The binder covers a largely nonpolar face of the ribosomal silencing factor RsfS, where exposed strands are bordered by loops and a helical stretch rich in aromatic side chains.

Target sequence: MGRALKSRNKNSKELAKWCSKVAMDKLAKDIVLIDLTEIETAPADYFVLCSCDSDVQMRAIVEEVELRCKKEKVRKPRIEGYNSSYWILLDFFEVVFHIFYHQARKFYNIERLWSDGNFYKLSESGRMVAVRDKTKLLAELEQIGATEYGA

Starting binder, a 65-residue minibinder: MEEVKKEFLKFLKENGQEELFDFLVEELGFDPEEILKDYAMAKKHGVEKPFLTYLKYIVMRAKSR

Computed backbone of the complex, before any changes:
């Protein structure tokens, strides 16, 4: 038992999975995880993205994150756009959790900007499933969010 | 439109990003009117900070190449 387990260092993947689970539990759609760890200049290790149908759903996700952070003694993320109905960003430093109203997701197209990352979707069982054909995934996300934003 | 630009440049300065607009337009070829329209929409909807983060990501990708 001489090995030290650095739970914080291995936690970026686990934190991303945790954010993905919160999104699923709150019935968010199109949950995508992007592994950026092979991109040396990336702003984080992982992005998690999800789509919501209402600001109530978006806020429910934020509230659940805050509740679970307190319960599990995890540092709370820095929050951008907290009062918005369109885009809330939770910055855990090593993971960035993007919570979108579905129309805003298409407009900003974060997935396309970081398409050289390794993409995963969350299965019904909660497993991360690698996306082999990103072109199909990106086209599907664009169709879901292909309406005007903010009208 | 000059008022929106003035507001955006002030916002960038307050967030330590004074050079961001010029870099987006002059180095990356973005249409300045589209950037300002997008900022105005972001501000109206309370997402100006995530919007700034998005612009910073664009610049980070451009500079890391």
């Amino acid at each position: 038992m001489g090995r030290a387990l650095k739970s914080r260092n291995k936690n970026s993947k686990e934190l991303a999975k945790w954010c993905s689970k919160v999104a699923m539990d709150k019935l968010a759609k199109d949950i995508v995880l992007i592994d950026l760890t092979e991109i040396e200049t990336a702003p984080a290790d992982y992005f998690v993205l999800c789509s919501c149908d209402s600001d109530v759903q978006m806020r429910a996700i934020v509230e659940e994150v805050e509740l679970r952070c307190k319960k599990e003694k995890v540092r709370k993320p820095r929050i951008e756009g907290y009062n918005s109905s369109y885009w809330i960003l939770l910055d855990f430093f090593e993971v960035v959790f993007h919570i979108f109203y579905h129309q805003a997701r298409k407009f900003y197209n974060i997935e396309r900007l970081w398409s050289d990352g390794n993409f995963y979707k969350l299965s019904e069982s909660g497993r991360m499933v690698a996306v082999r054909d990103k072109t199909k995934l990106l086209a599907e996300l664009e169709q879901i969010g292909a309406t005007e934003y903010g009208a | 439109m000059e008022e929106v630009k003035k507001e955006f440049l002030k916002f960038l300065k307050e967030n330590g990003q004074e050079e961001l607009f010029d870099f987006l337009v002059e180095e990356l070829g973005f249409d300045p009117e589209e950037i300002l329209k997008d900022y105005a929409m972001a501000k109206k909807h309370g997402v100006e900070k995530p919007f700034l983060t998005y612009l910073k990501y664009i610049v980070m990708r451009a500079k890391s190449r």

The binder's fourth helix lies across the target's W87, L89, F47 and P43, while its third helix reaches the target's Y86 and F107. Nothing here comes from a binding experiment; every structure and effect is a prediction. Each mutant carries swaps in the binder and is compared with the template, the best design so far.

T53N, in the fourth helix, is expected to hurt badly. The threonine hydrogen-bonds to the target's E80 and rests against its L89, whereas the mutant cannot be placed with confidence. Asparagine can still donate a hydrogen bond, but it lacks the methyl group that may suit this partly nonpolar spot.

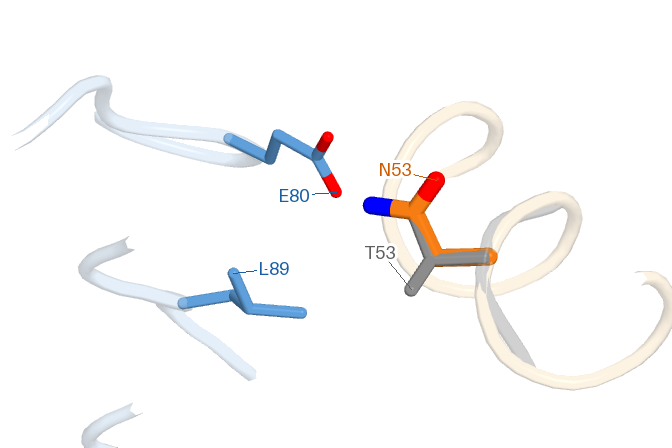
T53N, overlaid on the earlier pose near E80 and L89, with the old side chain gray, the new one orange and target residues blue. These views use one predicted model apiece and draw its polar contacts as dashes; the text follows the consensus of the predictions, so the two can differ.

With D38Q and K49Q together, predicted affinity increases. In the third helix, Q38 keeps the aspartate's contact with the target's F107 and also reaches Y108, which gains a hydrogen bond from the backbone of binder A42. In the fourth, Q49 touches the target's E80 as the lysine did. A longer, neutral side chain plausibly suits the aromatic pair, though the swaps cannot be credited separately. Both enter the template.

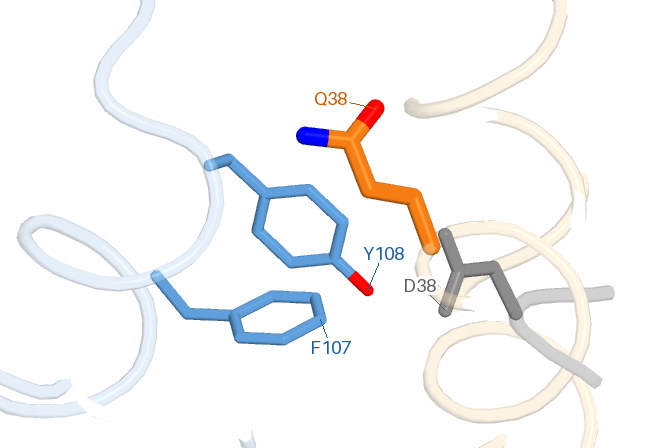
D38Q beside the target's F107 and Y108.

H45Q, in the third helix, is computed to be unfavorable. The histidine touches the target's Y86, Y149 and G150 and hydrogen-bonds to the Y149 backbone. Glutamine keeps Y86 and bonds to Y108, but lets go of the target's tail, perhaps a poor trade in this pose.

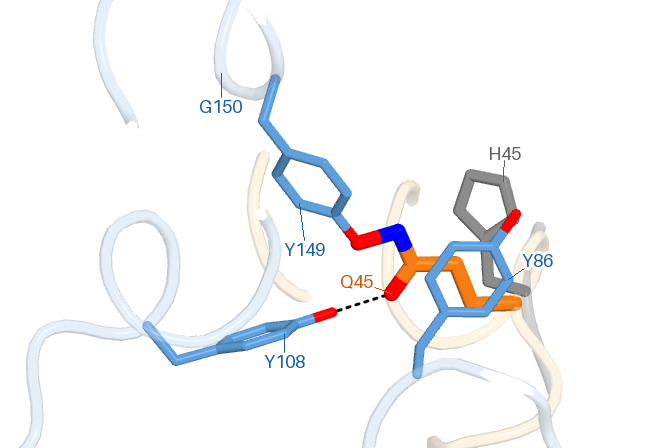
H45Q among the target's Y86, Y108, Y149 and G150.

Pairing F30Y with P50T sharply decreases predicted affinity. Loop residue 30 meets the target's L113 either way. In the fourth helix, T50 keeps the proline's contacts with the target's W87 and L89 but loses E80 and G81. Each swap brings a hydroxyl to nonpolar surroundings, so either could be responsible.

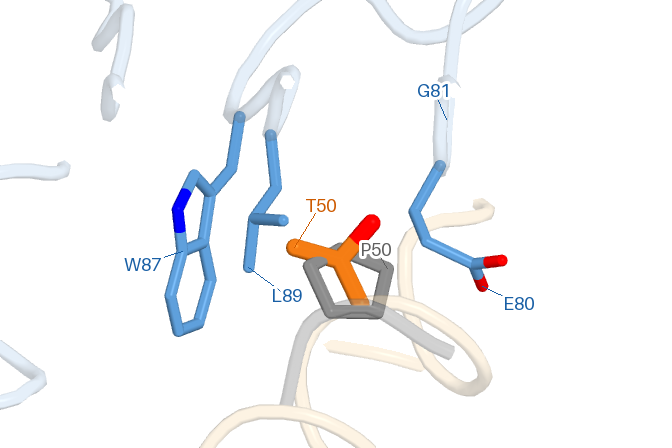
P50T with the target's E80, G81, W87 and L89.

A42R with Y57H is expected to hurt a great deal. The arginine presses against the target's Y108 and bonds to its backbone. In the fourth helix, H57 exchanges the tyrosine's packing against the target's P43, F47 and V96 for hydrogen bonds to D91 and the P43 backbone. The binder shifts, losing contacts with the target's F107 and E80, and this mutant alone cannot apportion the blame.

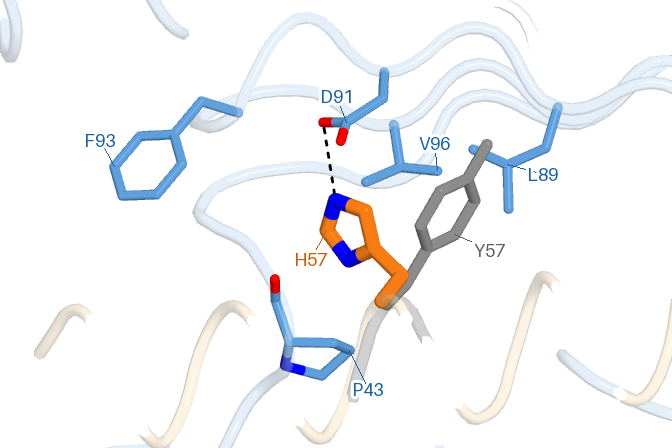
Y57H near the target's P43, D91 and V96, with the old binder overlaid on the new pose.

For P50V, predicted affinity decreases. Valine retains the target's E80, W87 and L89, giving up only G81. The pose moves, however: binder H45 leaves the target's Y149 for A104, F107 and Y108, while binder Q38 and Q49 lose contacts. The cost may lie in that rearrangement.

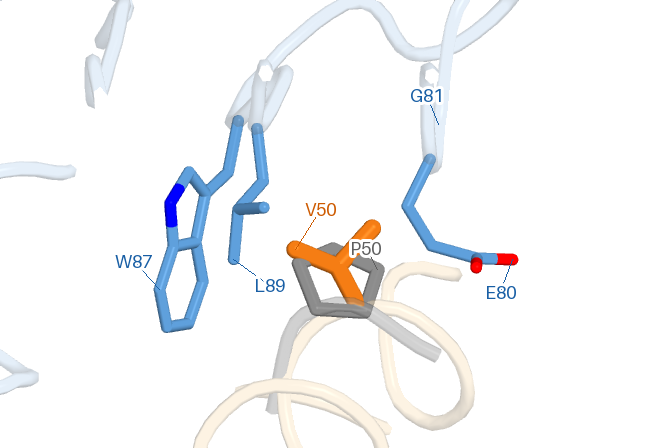
P50V against the target's E80, G81, W87 and L89.

Y57L is computed to be favorable. Leucine gives up the tyrosine's contacts with the target's P43, F47 and V96 and touches only D91, which hardly explains a gain. But the binder resettles, with its E34 hydrogen-bonding to the target's N109 and its H45 meeting A104 and F107. The smaller side chain may allow a better overall fit. L57 joins the template.

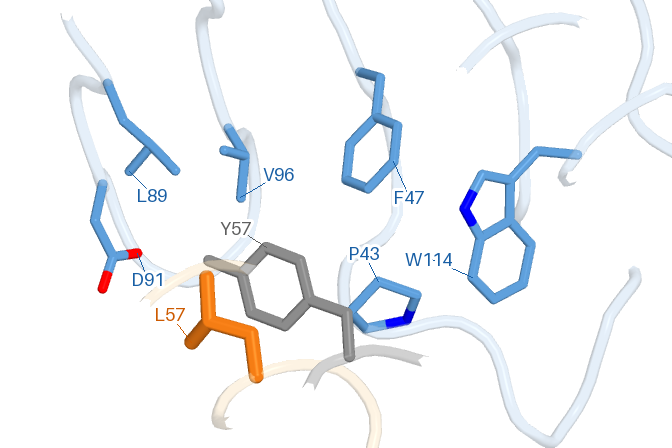
Y57L amid the target's P43, F47, D91 and V96.

The combination of F30L and H45M is computed to be strongly unfavorable. L30 no longer holds the target's L113. M45 keeps the target's Y86 and A104 but loses F107 and the hydrogen bond to Y108, and the bond from binder E34 to N109 goes too. Two rings disappear at once, and either may matter.

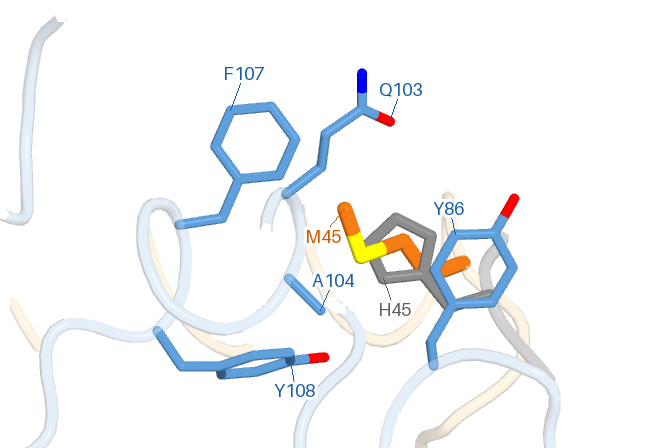
H45M near the target's Y86, A104, F107 and Y108.

F51A, in the fourth helix, brings a large decrease in predicted affinity. Alanine still touches the target's W87, but binder E34 and A42 lose their hydrogen bonds to the target's N109 and Y108. The phenyl ring probably both covers the tryptophan and braces the neighboring helix.

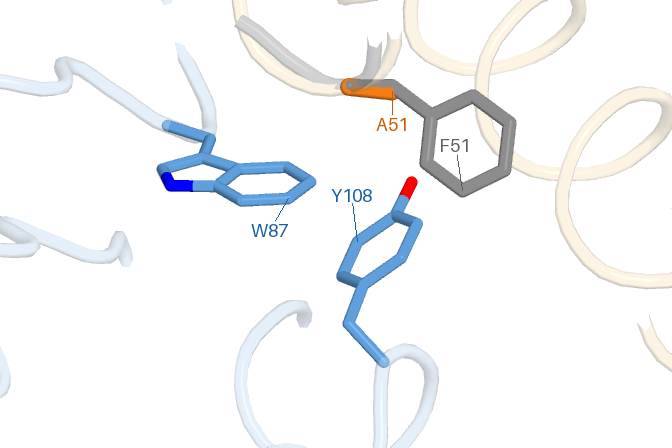
F51A beside the target's W87 and Y108.

L57H leaves predicted affinity about the same, and leucine stays. Histidine adds packing against the target's P43, F93 and V96 and hydrogen bonds to D91 and the P43 backbone. Burying polar atoms, and losing binder A42's bond to Y108, may offset those gains. This sequence differs from the A42R/Y57H mutant only at position 42, so that earlier loss points to the arginine, presumably too bulky beside the target's Y108.

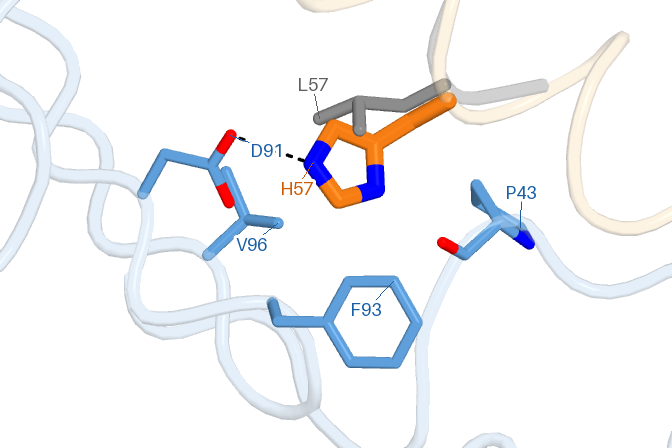
L57H with the target's P43, D91, F93 and V96.

Together, L57A and R61G are expected to hurt severely. A57 leaves the target's D91 and merely grazes P43. Further along the fourth helix, R61 had packed against the target's A42 and P43 and formed a salt bridge with its D45; glycine only brushes that loop. Both swaps remove interface bulk, and glycine may also loosen the helix.

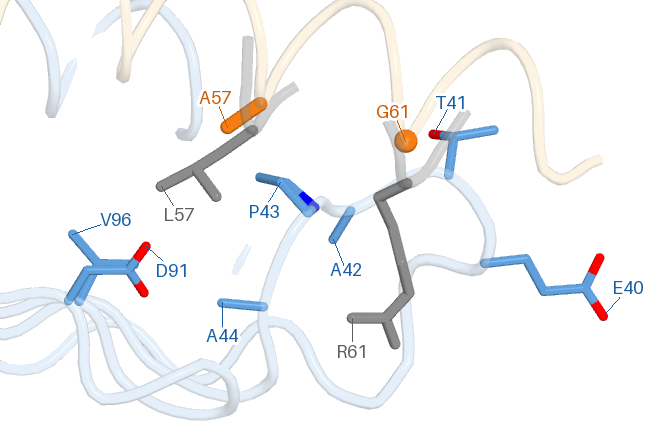
L57A and R61G facing the target's E40–A44 loop, D91 and V96.

Predicted affinity decreases when P50V is combined with Y54F. Valine trades the target's G81 for L89. F54, in the middle of the fourth helix, keeps the tyrosine's contacts with the target's F47, W87, H98 and I110 and adds L89, but has no hydroxyl to bond with W114. Binder A42 also loses its hydrogen bond to the target's Y108.

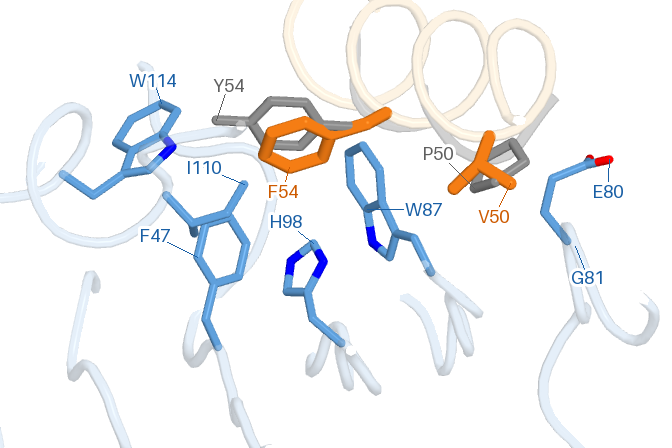
P50V and Y54F near the target's F47, E80, W87, H98, I110 and W114.

I58L, also in the fourth helix, is computed to be highly unfavorable. Isoleucine touches both P43 and W114 of the target, leucine only W114, and binder F30, H45 and R61 each lose a contact. Since the two side chains are isomers, the position of the branch seems to matter here.

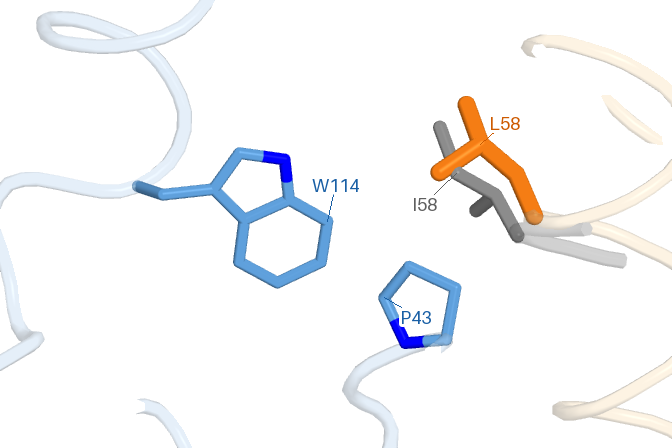
I58L with the target's P43 and W114.

P50V alone, now alongside L57, is expected to help. Valine again exchanges the target's G81 for L89, and binder R61 gains hydrogen bonds to the backbone of the target's P43 and F93. The same swap was unfavorable with Y57, so its value apparently depends on how the helix sits. The result also implicates Y54F in the P50V/Y54F loss, probably through the missing bond to W114. V50 enters the template.

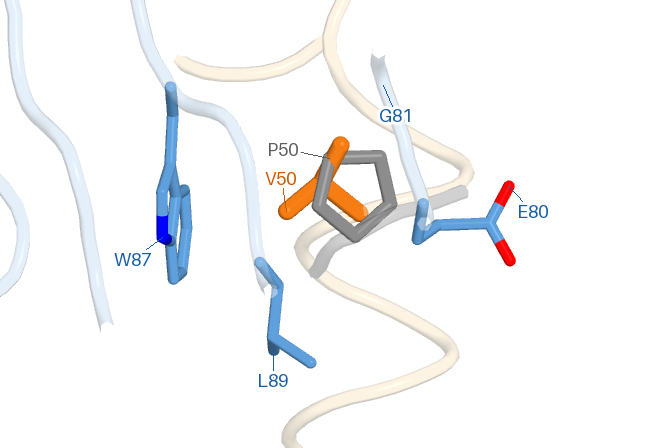
P50V beside the target's E80, G81, W87 and L89.

Q17K with H45Q is computed to be roughly neutral, and neither is kept. Loop residue 17 has no lasting contact with the target in either form. Q45 loses the target's A104 and F107 but preserves Y86 and the hydrogen bond to Y108. Glutamine may cost less than before because the histidine here has no hold on the target's tail to lose, though Q17K could also contribute.

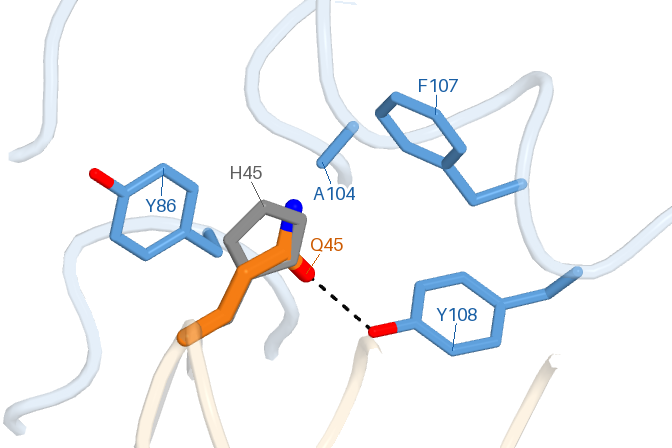
H45Q among the target's Y86, A104, F107 and Y108.

With F51Y and R61Q, predicted affinity is essentially unchanged, and the template stands. Y51 keeps the target's W87 and adds Y108. Q61 replaces the arginine's two backbone hydrogen bonds with one to the backbone of the target's E40, and lies along T41, A42 and P43. Both may be tolerated, or their effects may cancel.

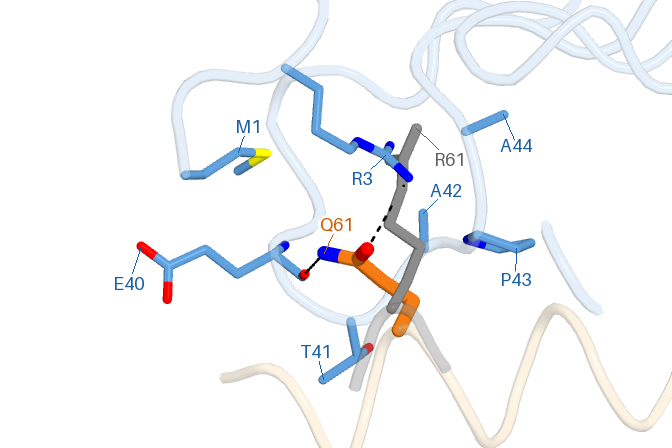
R61Q along the target's loop from E40 to A44.

The best design carries D38Q, K49Q, P50V and Y57L. Its predicted affinity is far higher than the starting binder's, and its interface is modelled with confidence.

Final sequence: MEEVKKEFLKFLKENGQEELFDFLVEELGFDPEEILKQYAMAKKHGVEQVFLTYLKLIVMRAKSR

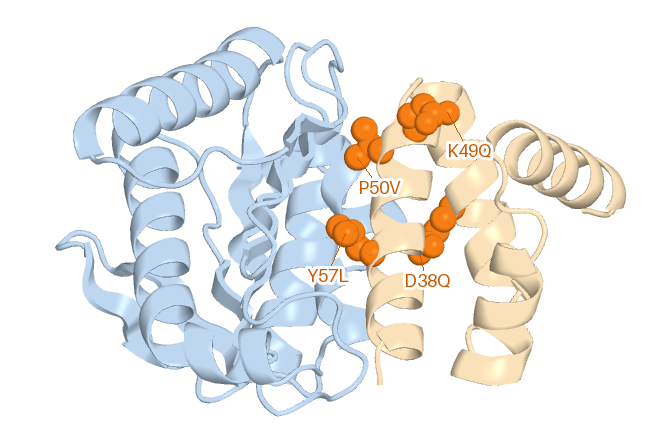
The final complex, with the target pale blue, the binder pale orange and side chains that differ from the start as orange spheres.

For this target, the predictions favor a closely fitted fourth helix. It needs threonine at binder position 53 for the target's E80, an aromatic ring at 51 over W87, tyrosine at 54 with its hydroxyl toward W114, and isoleucine at 58 against P43 and W114. Leucine or histidine at 57 is preferred to tyrosine, and valine at 50 is favored once leucine is in place. A long polar side chain at 61 suits the backbone of the target's P43 loop.

Around the target's F107 and Y108, the favored designs have glutamine at binder position 38 (tested only with Q49), a small residue at 42, and a hydrogen-bonding side chain at 45, most reliably histidine. Binder F30 on the target's L113 is best left alone, although it was never changed by itself. The predictions argue against bulk at 42, asparagine at 53, leucine at 58, removing the ring at 51 or the hydroxyl at 54, and trimming 57 and 61 together.